# Fitting a nanobody to the strands and loops of a DUF5666 protein

How does a binder cover a surface where greasy side chains, charges and exposed backbone lie side by side? Burying the nonpolar groups is generally favorable, but each polar group stripped of water needs a new partner. That is the problem posed by this site on a bacterial DUF5666 domain-containing protein. All the complexes here are modelled, and all the binding outcomes are predicted rather than measured.

Target sequence: MQRLTLFAAGLVLSTGALAHHGWSEYQSDKPLDLSGTIEQAGYEQPHGFVRLKTADNKTWLVVLAPPSRMESRGLAREMLKPGQRATVHGYPHRSKSDELRAENITIEGKKTELR

Starting nanobody: QVQLVETGGGLVQTGGSLRLSCKASGRTRFIIAIGWFRQAPGKERDFVAKINDVFGTITYADSVKGRFTISRDNASNMVYLLMNNLKPEDTAVYYCAASTNLYSSKNTPSGFDYWGQGTQVTVSS

Predicted starting complex, target first:
Amino acid sequence: MQRLTLFAAGLVLSTGALAHHGWSEYQSDKPLDLSGTIEQAGYEQPHGFVRLKTADNKTWLVVLAPPSRMESRGLAREMLKPGQRATVHGYPHRSKSDELRAENITIEGKKTELR
Amino acid sequence: QVQLVETGGGLVQTGGSLRLSCKASGRTRFIIAIGWFRQAPGKERDFVAKINDVFGTITYADSVKGRFTISRDNASNMVYLLMNNLKPEDTAVYYCAASTNLYSSKNTPSGFDYWGQGTQVTVSS
Repeated sequence: MQRLTLFAAGLVLSTGALAHHGWSEYQSDKPLDLSGTIEQAGYEQPHGFVRLKTADNKTWLVVLAPPSRMESRGLAREMLKPGQRATVHGYPHRSKSDELRAENITIEGKKTELR
Repeated sequence: QVQLVETGGGLVQTGGSLRLSCKASGRTRFIIAIGWFRQAPGKERDFVAKINDVFGTITYADSVKGRFTISRDNASNMVYLLMNNLKPEDTAVYYCAASTNLYSSKNTPSGFDYWGQGTQVTVSS
């Protein structure tokens, strides 16, 4: 499912997309815990991400932290390899039912704080 | 099972412009980044530009910033590279490339899973 019909009108903006993933877009009063298998991942600006497939066969876009924060907190890019199991604690998007921004992620027993 | 086909290469004078096109077909829903690399004779493939489909983020190599523009038409599965103010050092085979993951590398060829056959751009002085 492509989310990037994009904004064909707006795509010339290289770094302006950070405002679309601010914490105010997420429901901080309704935390969720998700567990599943990483299907796809990215480790680059403005935020890392994983597409996490949960046991109910739903795939979530989980927004992580910028690469420098992930690296400094010990979440290496290789830990996000597809096939890896992960648990995330985070907050669902106010309007996108398949998107969550993670406060932390746990992989192989190692919990990384992302906020 | 993604196919990428480039068009629009050719011969142009220094200072001129070209627009490259890349048509993506097949199982394109799994692509999370698409963009362009180039390879001059005797050199490695170098990153030019990409679109990250997850966040809509566009990244350019420093050598082309301000001169090249990448854009996408989702309705037609086309990606474009508008190249303005071309220089002889831009002479290369230009490849469209697509990636299904961005975790392991940063704008290098190893991070891209699908490649077109390339289109030649030659900038004469």

Residues are numbered sequentially along each chain, without an antibody numbering scheme. Of the nanobody's binding loops, CDR1 reaches target Gln40 and Phe49. CDR2 meets target Glu44 and a largely nonpolar patch formed by Pro46, His47, Phe49 and Leu61. CDR3 runs along the target from Gln40 to Glu44 and also reaches its Arg77, Lys81 and Pro82. Each variant is a single edit to the running best, which begins as the starting nanobody.

## CDR3 and the rim of the interface

The first edit is leucine 102 to aspartate, in CDR3. Binder Leu102 forms backbone hydrogen bonds with the backbone of target Ala41 and Tyr43, and it rests against target Glu44. In a word, the prediction is worse, and the leucine stays.

The binder shifts, with Asp102 lying against target Gly42 and making a salt bridge and a backbone hydrogen bond with target Arg77. Binder Ile32 gains contact with target Gln40 and binder Ser105 with target Glu44, while binder Asn101 and Tyr103 leave target Pro82. The new charge pair probably cannot repay the lost backbone pairing.

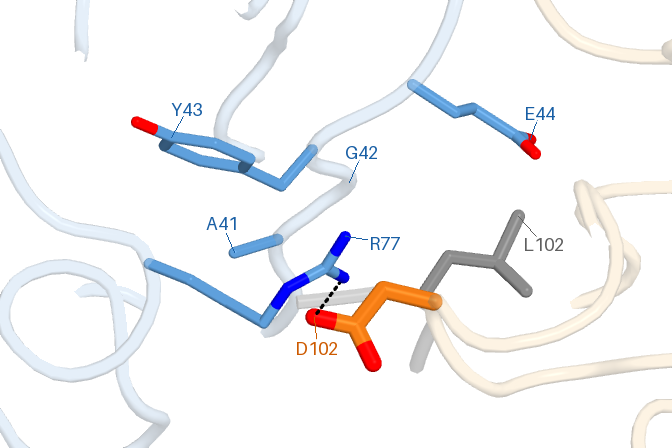
Leucine 102 to aspartate, with the old side chain gray, the new one orange, and target Ala41, Gly42, Tyr43, Glu44 and Arg77 blue. Dashes in these pictures mark polar contacts in a single prediction; only those that persist from model to model count as bonds in the text.

Arginine 29 to glutamine removes a positive charge from a CDR1 position with no lasting target contact. The variant shows essentially unchanged predicted binding and is not adopted. Gln29 finds no steady partner either, which plausibly explains the indifference in this design.

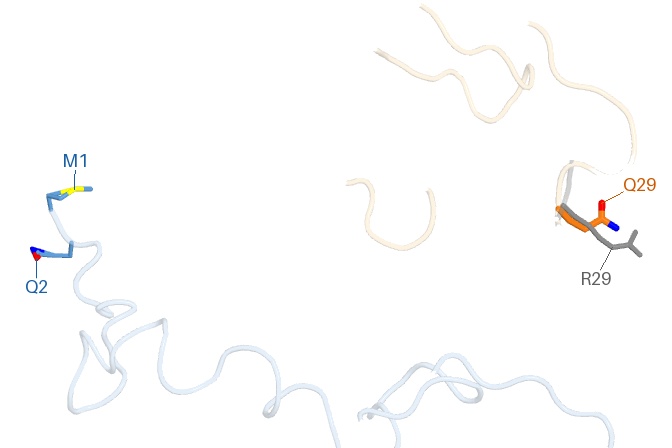
Arginine 29 to glutamine, with target Met1 and Gln2.

Serine 104 to arginine alters a CDR3 residue that only grazes target Arg77. With this edit, the binder is predicted to bind more tightly, and Arg104 enters the running best. The arginine merely brushes target Arg77 and Glu78. Attraction to the glutamate may help, but no salt bridge appears, and such light contacts do not establish a cause.

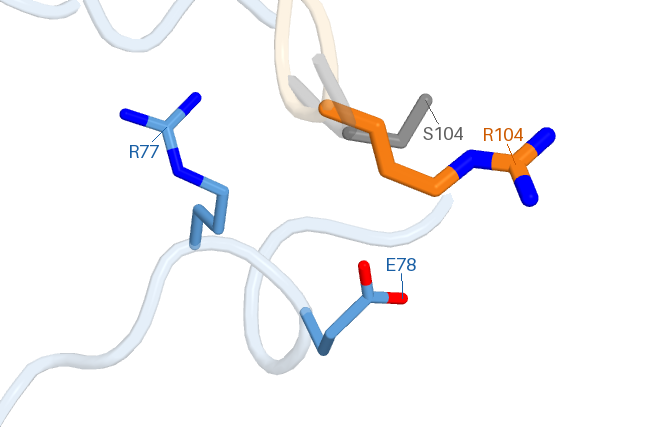
Serine 104 to arginine, with target Arg77 and Glu78.

## Around target Glu44, Pro46 and Phe49

Threonine 57 to aspartate puts a charge on a CDR2 residue in faint contact with target Pro46. Summed up briefly, the computed outcome is far worse, so Thr57 remains. Asp57 settles more closely against the proline, while binder Tyr103 loses its contacts with target Glu78 and Leu80. A proline ring offers a carboxylate no hydrogen bond, so the closer approach may cost hydration for little return.

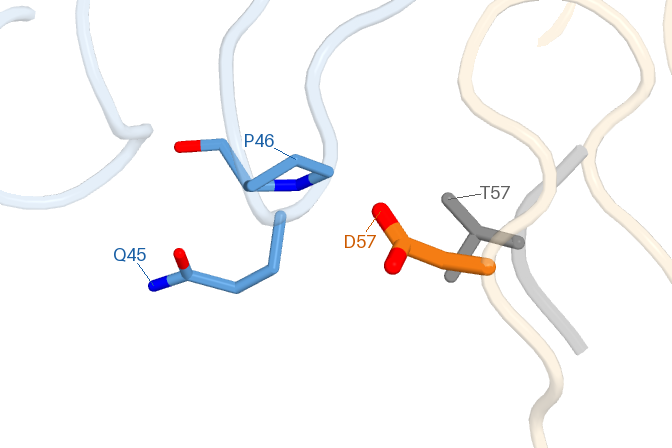
Threonine 57 to aspartate, with target Gln45 and Pro46.

In CDR1, isoleucine 32 to arginine replaces a side chain that leans on target Phe49. The variant shows much poorer predicted binding and is dropped. It cannot be placed reliably on the target, so its contacts are unknown. A long, charged side chain is presumably a poor substitute for compact hydrocarbon beside this ring.

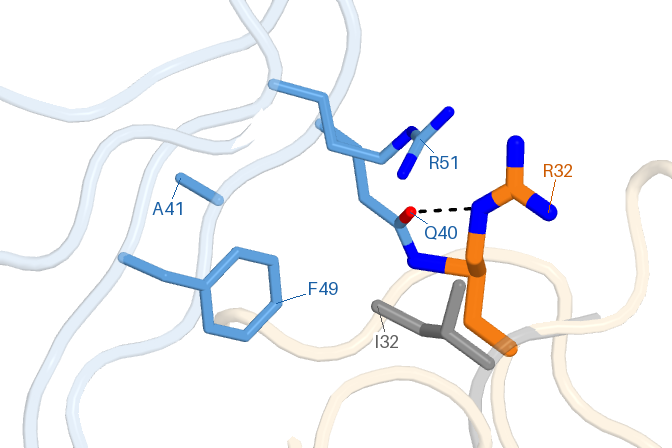
Isoleucine 32 to arginine, with target Gln40, Ala41, Phe49 and Arg51.

Asparagine 52 to proline changes a CDR2 residue that hydrogen-bonds to target Glu44. With proline, the binder is expected to bind far less tightly, and the asparagine is kept. No trustworthy arrangement of the complex emerges. Proline cannot donate a hydrogen bond and also restricts the backbone, so it may both abandon the glutamate and distort the loop.

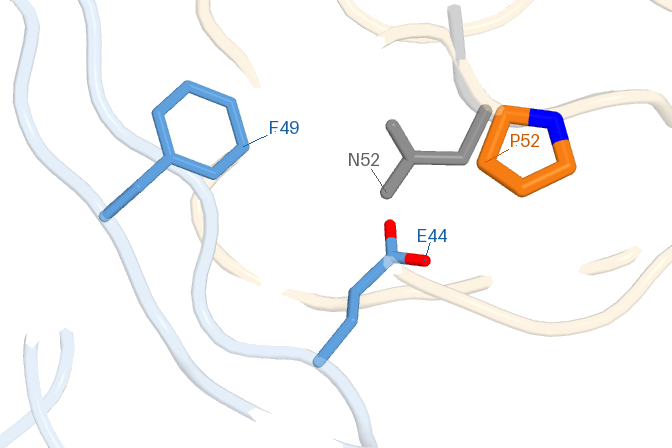
Asparagine 52 to proline, with target Glu44 and Phe49.

## CDR3 near target Ala41, Arg77 and Leu80

Serine 105 to threonine adds a methyl group to a binder residue that just reaches target Arg77. The one-word prediction is neutral, and the running best keeps serine. The binder shifts position, and Thr105 has no persistent target contact. The original glancing contact probably contributes little.

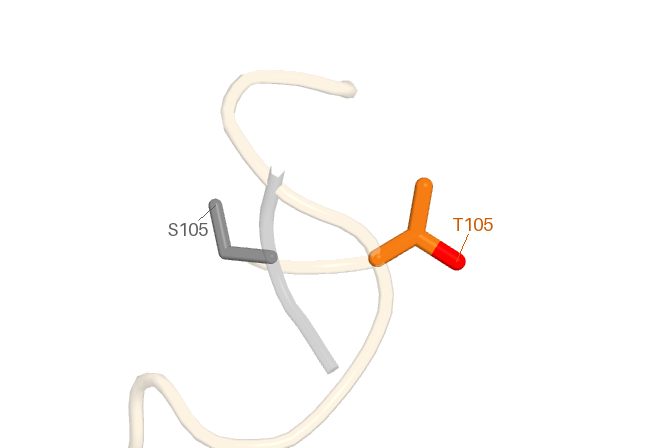
Serine 105 to threonine, with no target residue near enough to be drawn.

Next comes tyrosine 103 to arginine. Binder Tyr103 lies against target Ala41, Glu78, Leu80, Lys81 and Pro82, and its backbone hydrogen-bonds to target Arg77 and to the backbone of Ala41. The variant shows poorer computed binding and is set aside.

Arg103 still touches target Ala41 and Lys81 and keeps the bond to Arg77, but the backbone pairing with Ala41 disappears. Binder Asn101 also loses its hydrogen bond to that alanine and its contact with target Gln40. A loosened hold on this target strand is the likely cost.

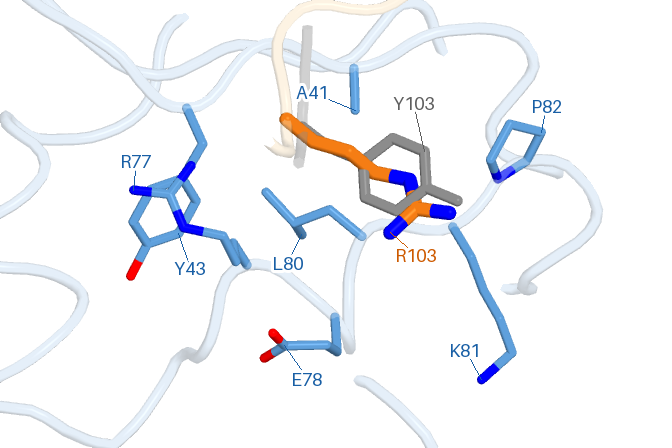
Tyrosine 103 to arginine, with target residues including Ala41, Arg77, Leu80 and Lys81.

Asparagine 101 to valine replaces the binder residue that touches target Gln40 and Pro82 and hydrogen-bonds to the backbone of target Ala41. With valine, the modelled binder appears to bind much less tightly, so Asn101 stays. Where the variant sits is uncertain. Valine is similar in size but branched and without an amide, which suggests that the asparagine's hydrogen bond or shape matters.

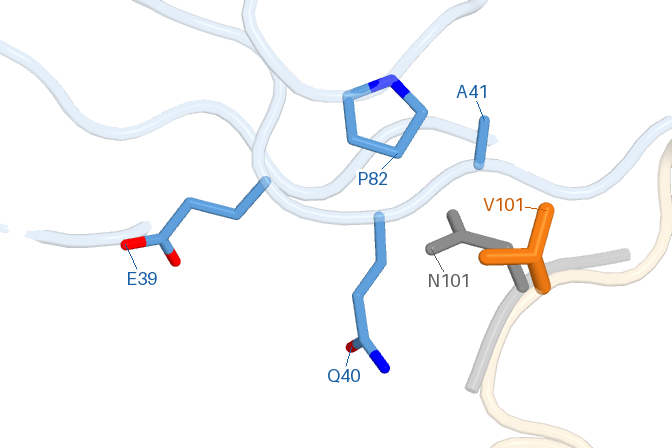
Asparagine 101 to valine, with target Glu39, Gln40, Ala41 and Pro82.

Tyrosine 103 to histidine puts a smaller, more polar ring where the tyrosine spans target Ala41 and the stretch around target Leu80. In a word, the predicted result is worse, and the edit is not kept. His103 touches Leu80 and hydrogen-bonds to its backbone, but the tyrosine's other contacts are gone. As with arginine, losing the backbone pairing with Ala41 may be responsible.

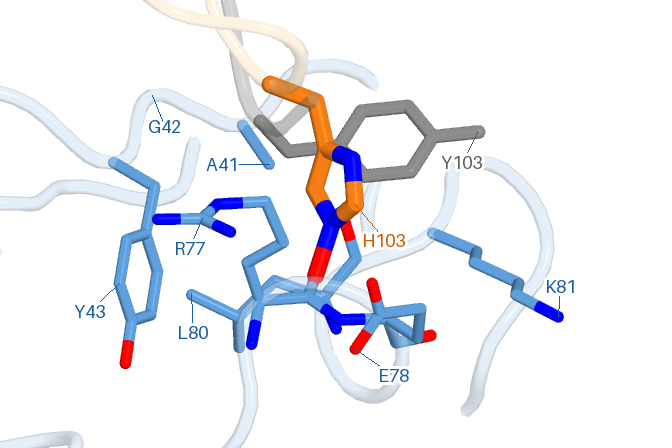
Tyrosine 103 to histidine, with target residues including Ala41, Arg77 and Leu80.

## CDR2 on the nonpolar patch

Valine 54 to leucine adds one carbon to a binder side chain nestled against target Phe49 and Leu61. The variant shows far poorer predicted binding, and valine is retained. Leu54 touches the same target residues, but the binder is displaced. The contacts alone do not explain the loss; perhaps the space is too snug to take leucine without moving the whole nanobody.

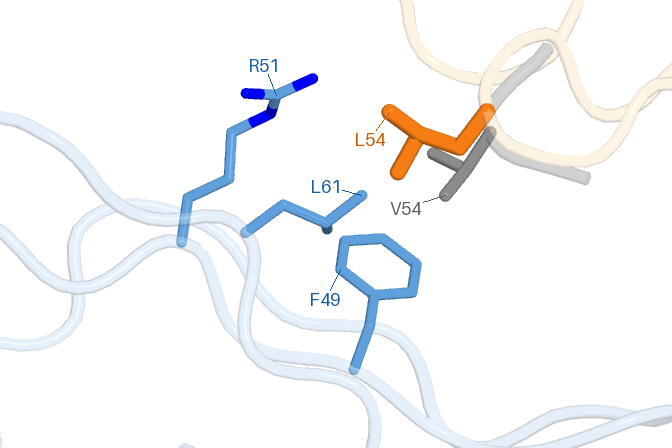
Valine 54 to leucine, with the old binder laid onto the new pose beside target Phe49, Arg51 and Leu61.

Phenylalanine 55 to histidine changes the neighboring binder residue, whose ring covers target Pro46, His47, Phe49 and Val63 in the running best. With histidine, the binder is predicted to hold the target far less tightly, and the edit is discarded. The variant has no dependable docking position. Histidine is aromatic but smaller and much more polar, so it probably gains less from burial here.

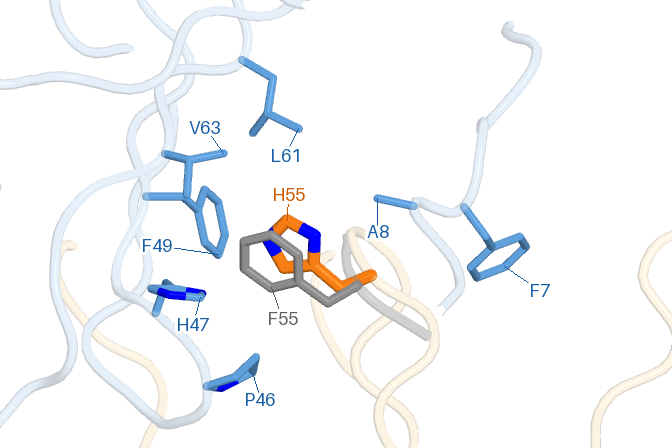
Phenylalanine 55 to histidine, with the variant laid onto the earlier design's pose near target Pro46, His47, Phe49 and Val63.

Phenylalanine 55 to glycine removes the side chain from that same patch. The short verdict from the prediction is far worse, so Phe55 remains. Again the binding geometry is unresolved. Glycine may also loosen the loop, but the simplest reading of both substitutions is that the patch needs a large nonpolar cover.

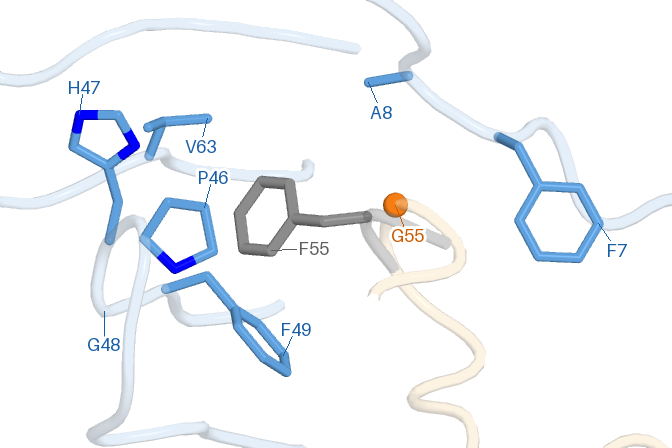
Phenylalanine 55 to glycine, with the variant laid onto the earlier design's pose near target Pro46, His47, Gly48 and Phe49.

## Along the target from Gln40 to Phe49

Tyrosine 103 to serine keeps a hydroxyl but removes the ring from the binder residue that meets target Ala41, Arg77, Glu78, Leu80, Lys81 and Pro82. The variant shows better predicted binding, and Ser103 joins Arg104 in the running best.

Ser103 preserves the backbone pairing with target Ala41, touches Ala41 and Leu80, and hydrogen-bonds to the Leu80 backbone. Target Gln40 now contacts binder Ile32 instead of binder Asn101. Histidine also bonds to Leu80, but among the replacements only serine keeps the Ala41 pairing. Satisfying both backbone sites together seems to be worth more than the tyrosine's broader coverage.

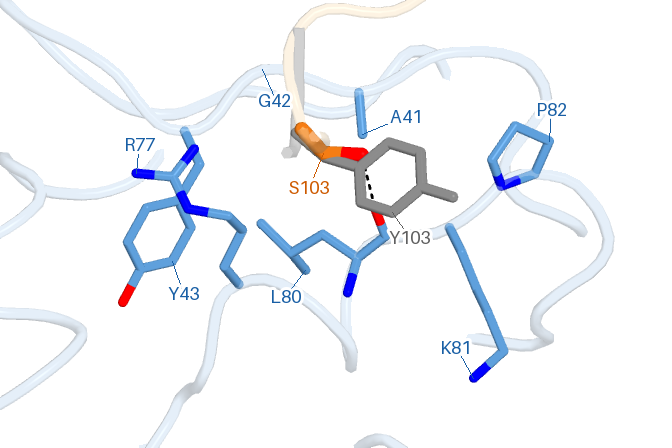
Tyrosine 103 to serine, with target residues including Ala41, Gly42 and Leu80.

Phenylalanine 30 to tyrosine adds a hydroxyl to a CDR1 residue whose backbone hydrogen-bonds to target Gln40. With tyrosine, the binder is expected to bind about as tightly, and the running best is unchanged. Tyr30 makes the same bond. Because that contact uses the main chain, the tip of the ring probably matters little.

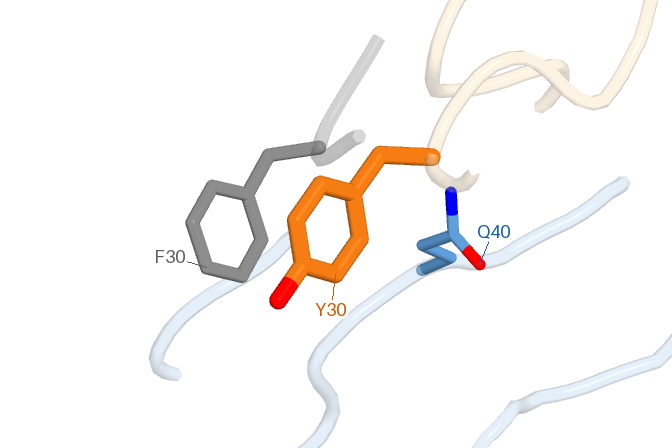
Phenylalanine 30 to tyrosine, with target Gln40.

Threonine 100 to valine swaps a hydroxyl for a methyl on a CDR3 residue that also bonds to target Gln40 through its backbone. In one word, the computed outcome is worse, and threonine stays. Val100 keeps the bond, so the contacts offer no explanation. The hydroxyl might help shape the loop or keep it solvated.

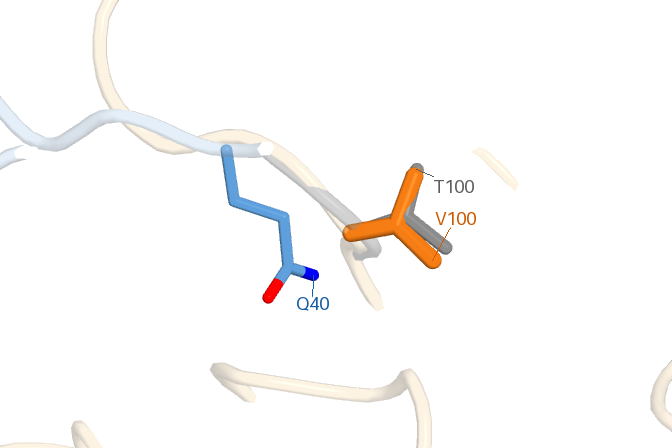
Threonine 100 to valine, with target Gln40.

Arginine 29 to glutamine now returns, in a binder carrying Ser103 and Arg104, where Arg29 still has no stable target partner. This time the variant shows poorer predicted binding, and Arg29 is kept. Gln29 makes no lasting contact either, leaving the loss unexplained. Since the same edit is neutral in the starting nanobody, its effect may depend on the rest of the sequence.

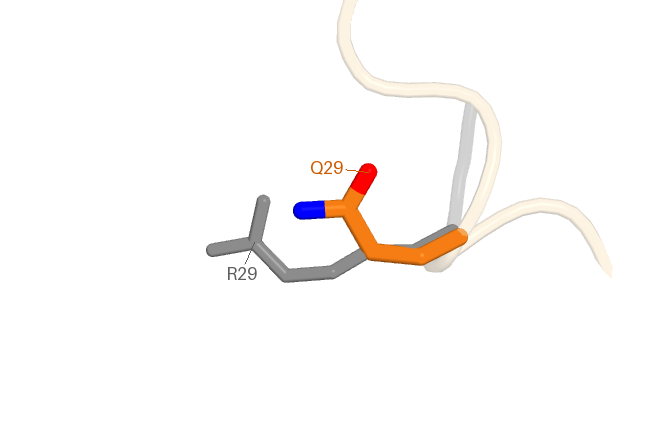
Arginine 29 to glutamine, with no target residue close enough to be shown.

Lysine 106 to tyrosine changes a CDR3 residue that skims target Arg77. With tyrosine, the modelled binder appears to bind more tightly, and Tyr106 is carried forward. It lies against target Glu44, and binder Ser103 gains contact with target Gly42. The ring probably adds useful packing, and removing a positive charge near Arg77 may also relieve repulsion.

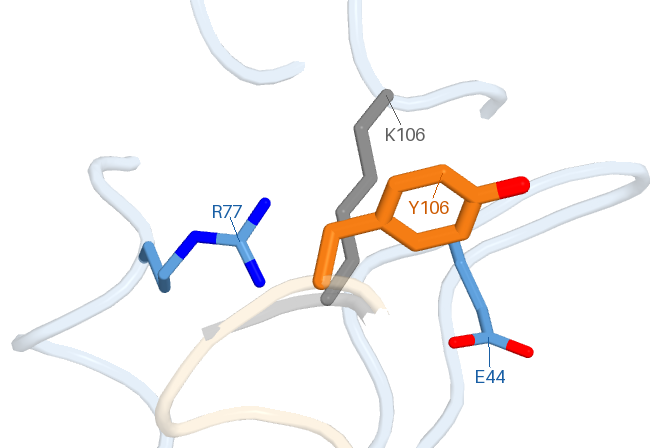
Lysine 106 to tyrosine, with the old binder laid onto the new pose beside target Glu44 and Arg77.

Phenylalanine 55 to histidine is tried on this running best, where the binder's ring contacts target His21, Pro46, His47 and Phe49. Put briefly, the prediction is far worse, and phenylalanine is retained. No convincing placement is found for the variant. The CDR3 edits apparently do not relieve the need for a nonpolar side chain here.

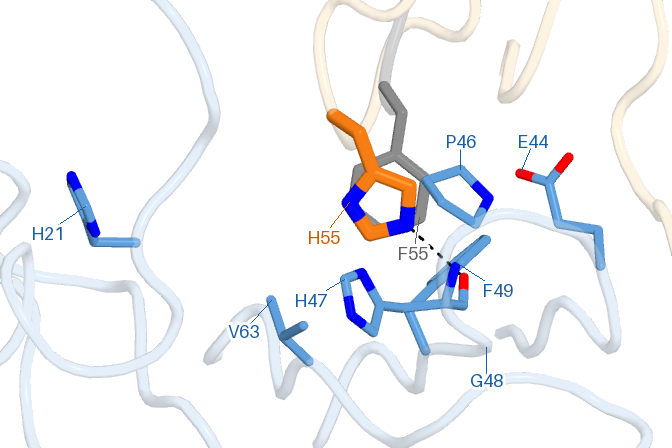
Phenylalanine 55 to histidine, with target residues including His21, Pro46, His47 and Phe49.

## The interface as a whole

The overall best design combines tyrosine 103 to serine, serine 104 to arginine and lysine 106 to tyrosine, all in CDR3. It is predicted to bind far better than the starting nanobody, and its interface is modelled with confidence.

Final sequence: QVQLVETGGGLVQTGGSLRLSCKASGRTRFIIAIGWFRQAPGKERDFVAKINDVFGTITYADSVKGRFTISRDNASNMVYLLMNNLKPEDTAVYYCAASTNLSRSYNTPSGFDYWGQGTQVTVSS

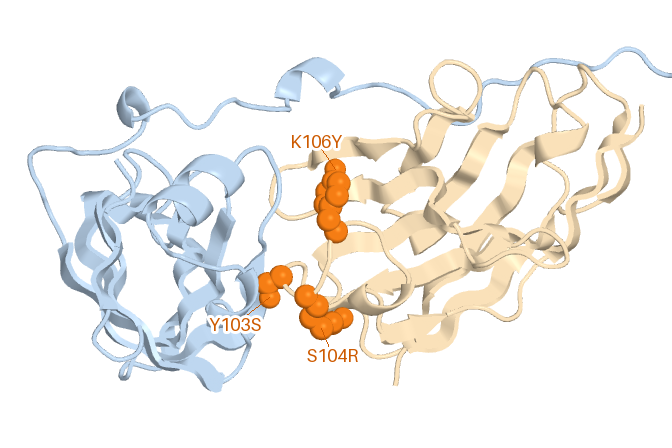
The whole final complex, with the target pale blue, the binder pale orange and the side chains that differ from the start as orange spheres.

The predictions favor a binder that satisfies the target's exposed backbone. Binder Leu102 pairs with target Ala41 and Tyr43, the amide of binder Asn101 bonds to Ala41, and the small, polar Ser103 links Ala41 to target Leu80. Binder positions 30 and 100 hold target Gln40 through their main chains. The former accepts phenylalanine or tyrosine, while the latter prefers threonine to valine.

Around target Phe49, the predictions favor closely fitted nonpolar side chains on the binder: isoleucine at 32, compact valine at 54 and a phenyl ring at 55. Target Glu44 takes a salt bridge from binder Lys50, which no variant tests, a hydrogen bond from binder Asn52 and packing from binder Tyr106. Arginine is favored at binder positions 104 and, in the later background, 29, for reasons the contacts leave open.

The binder changes to avoid, on these predictions, are charge or polarity over the nonpolar patch, extra bulk at 54, loss of the ring at 55, aspartate at 57 or 102, and loss of the asparagines at 52 and 101. In CDR3, a new salt bridge or hydrogen bond is not expected to help if it costs the backbone pairing with target Ala41.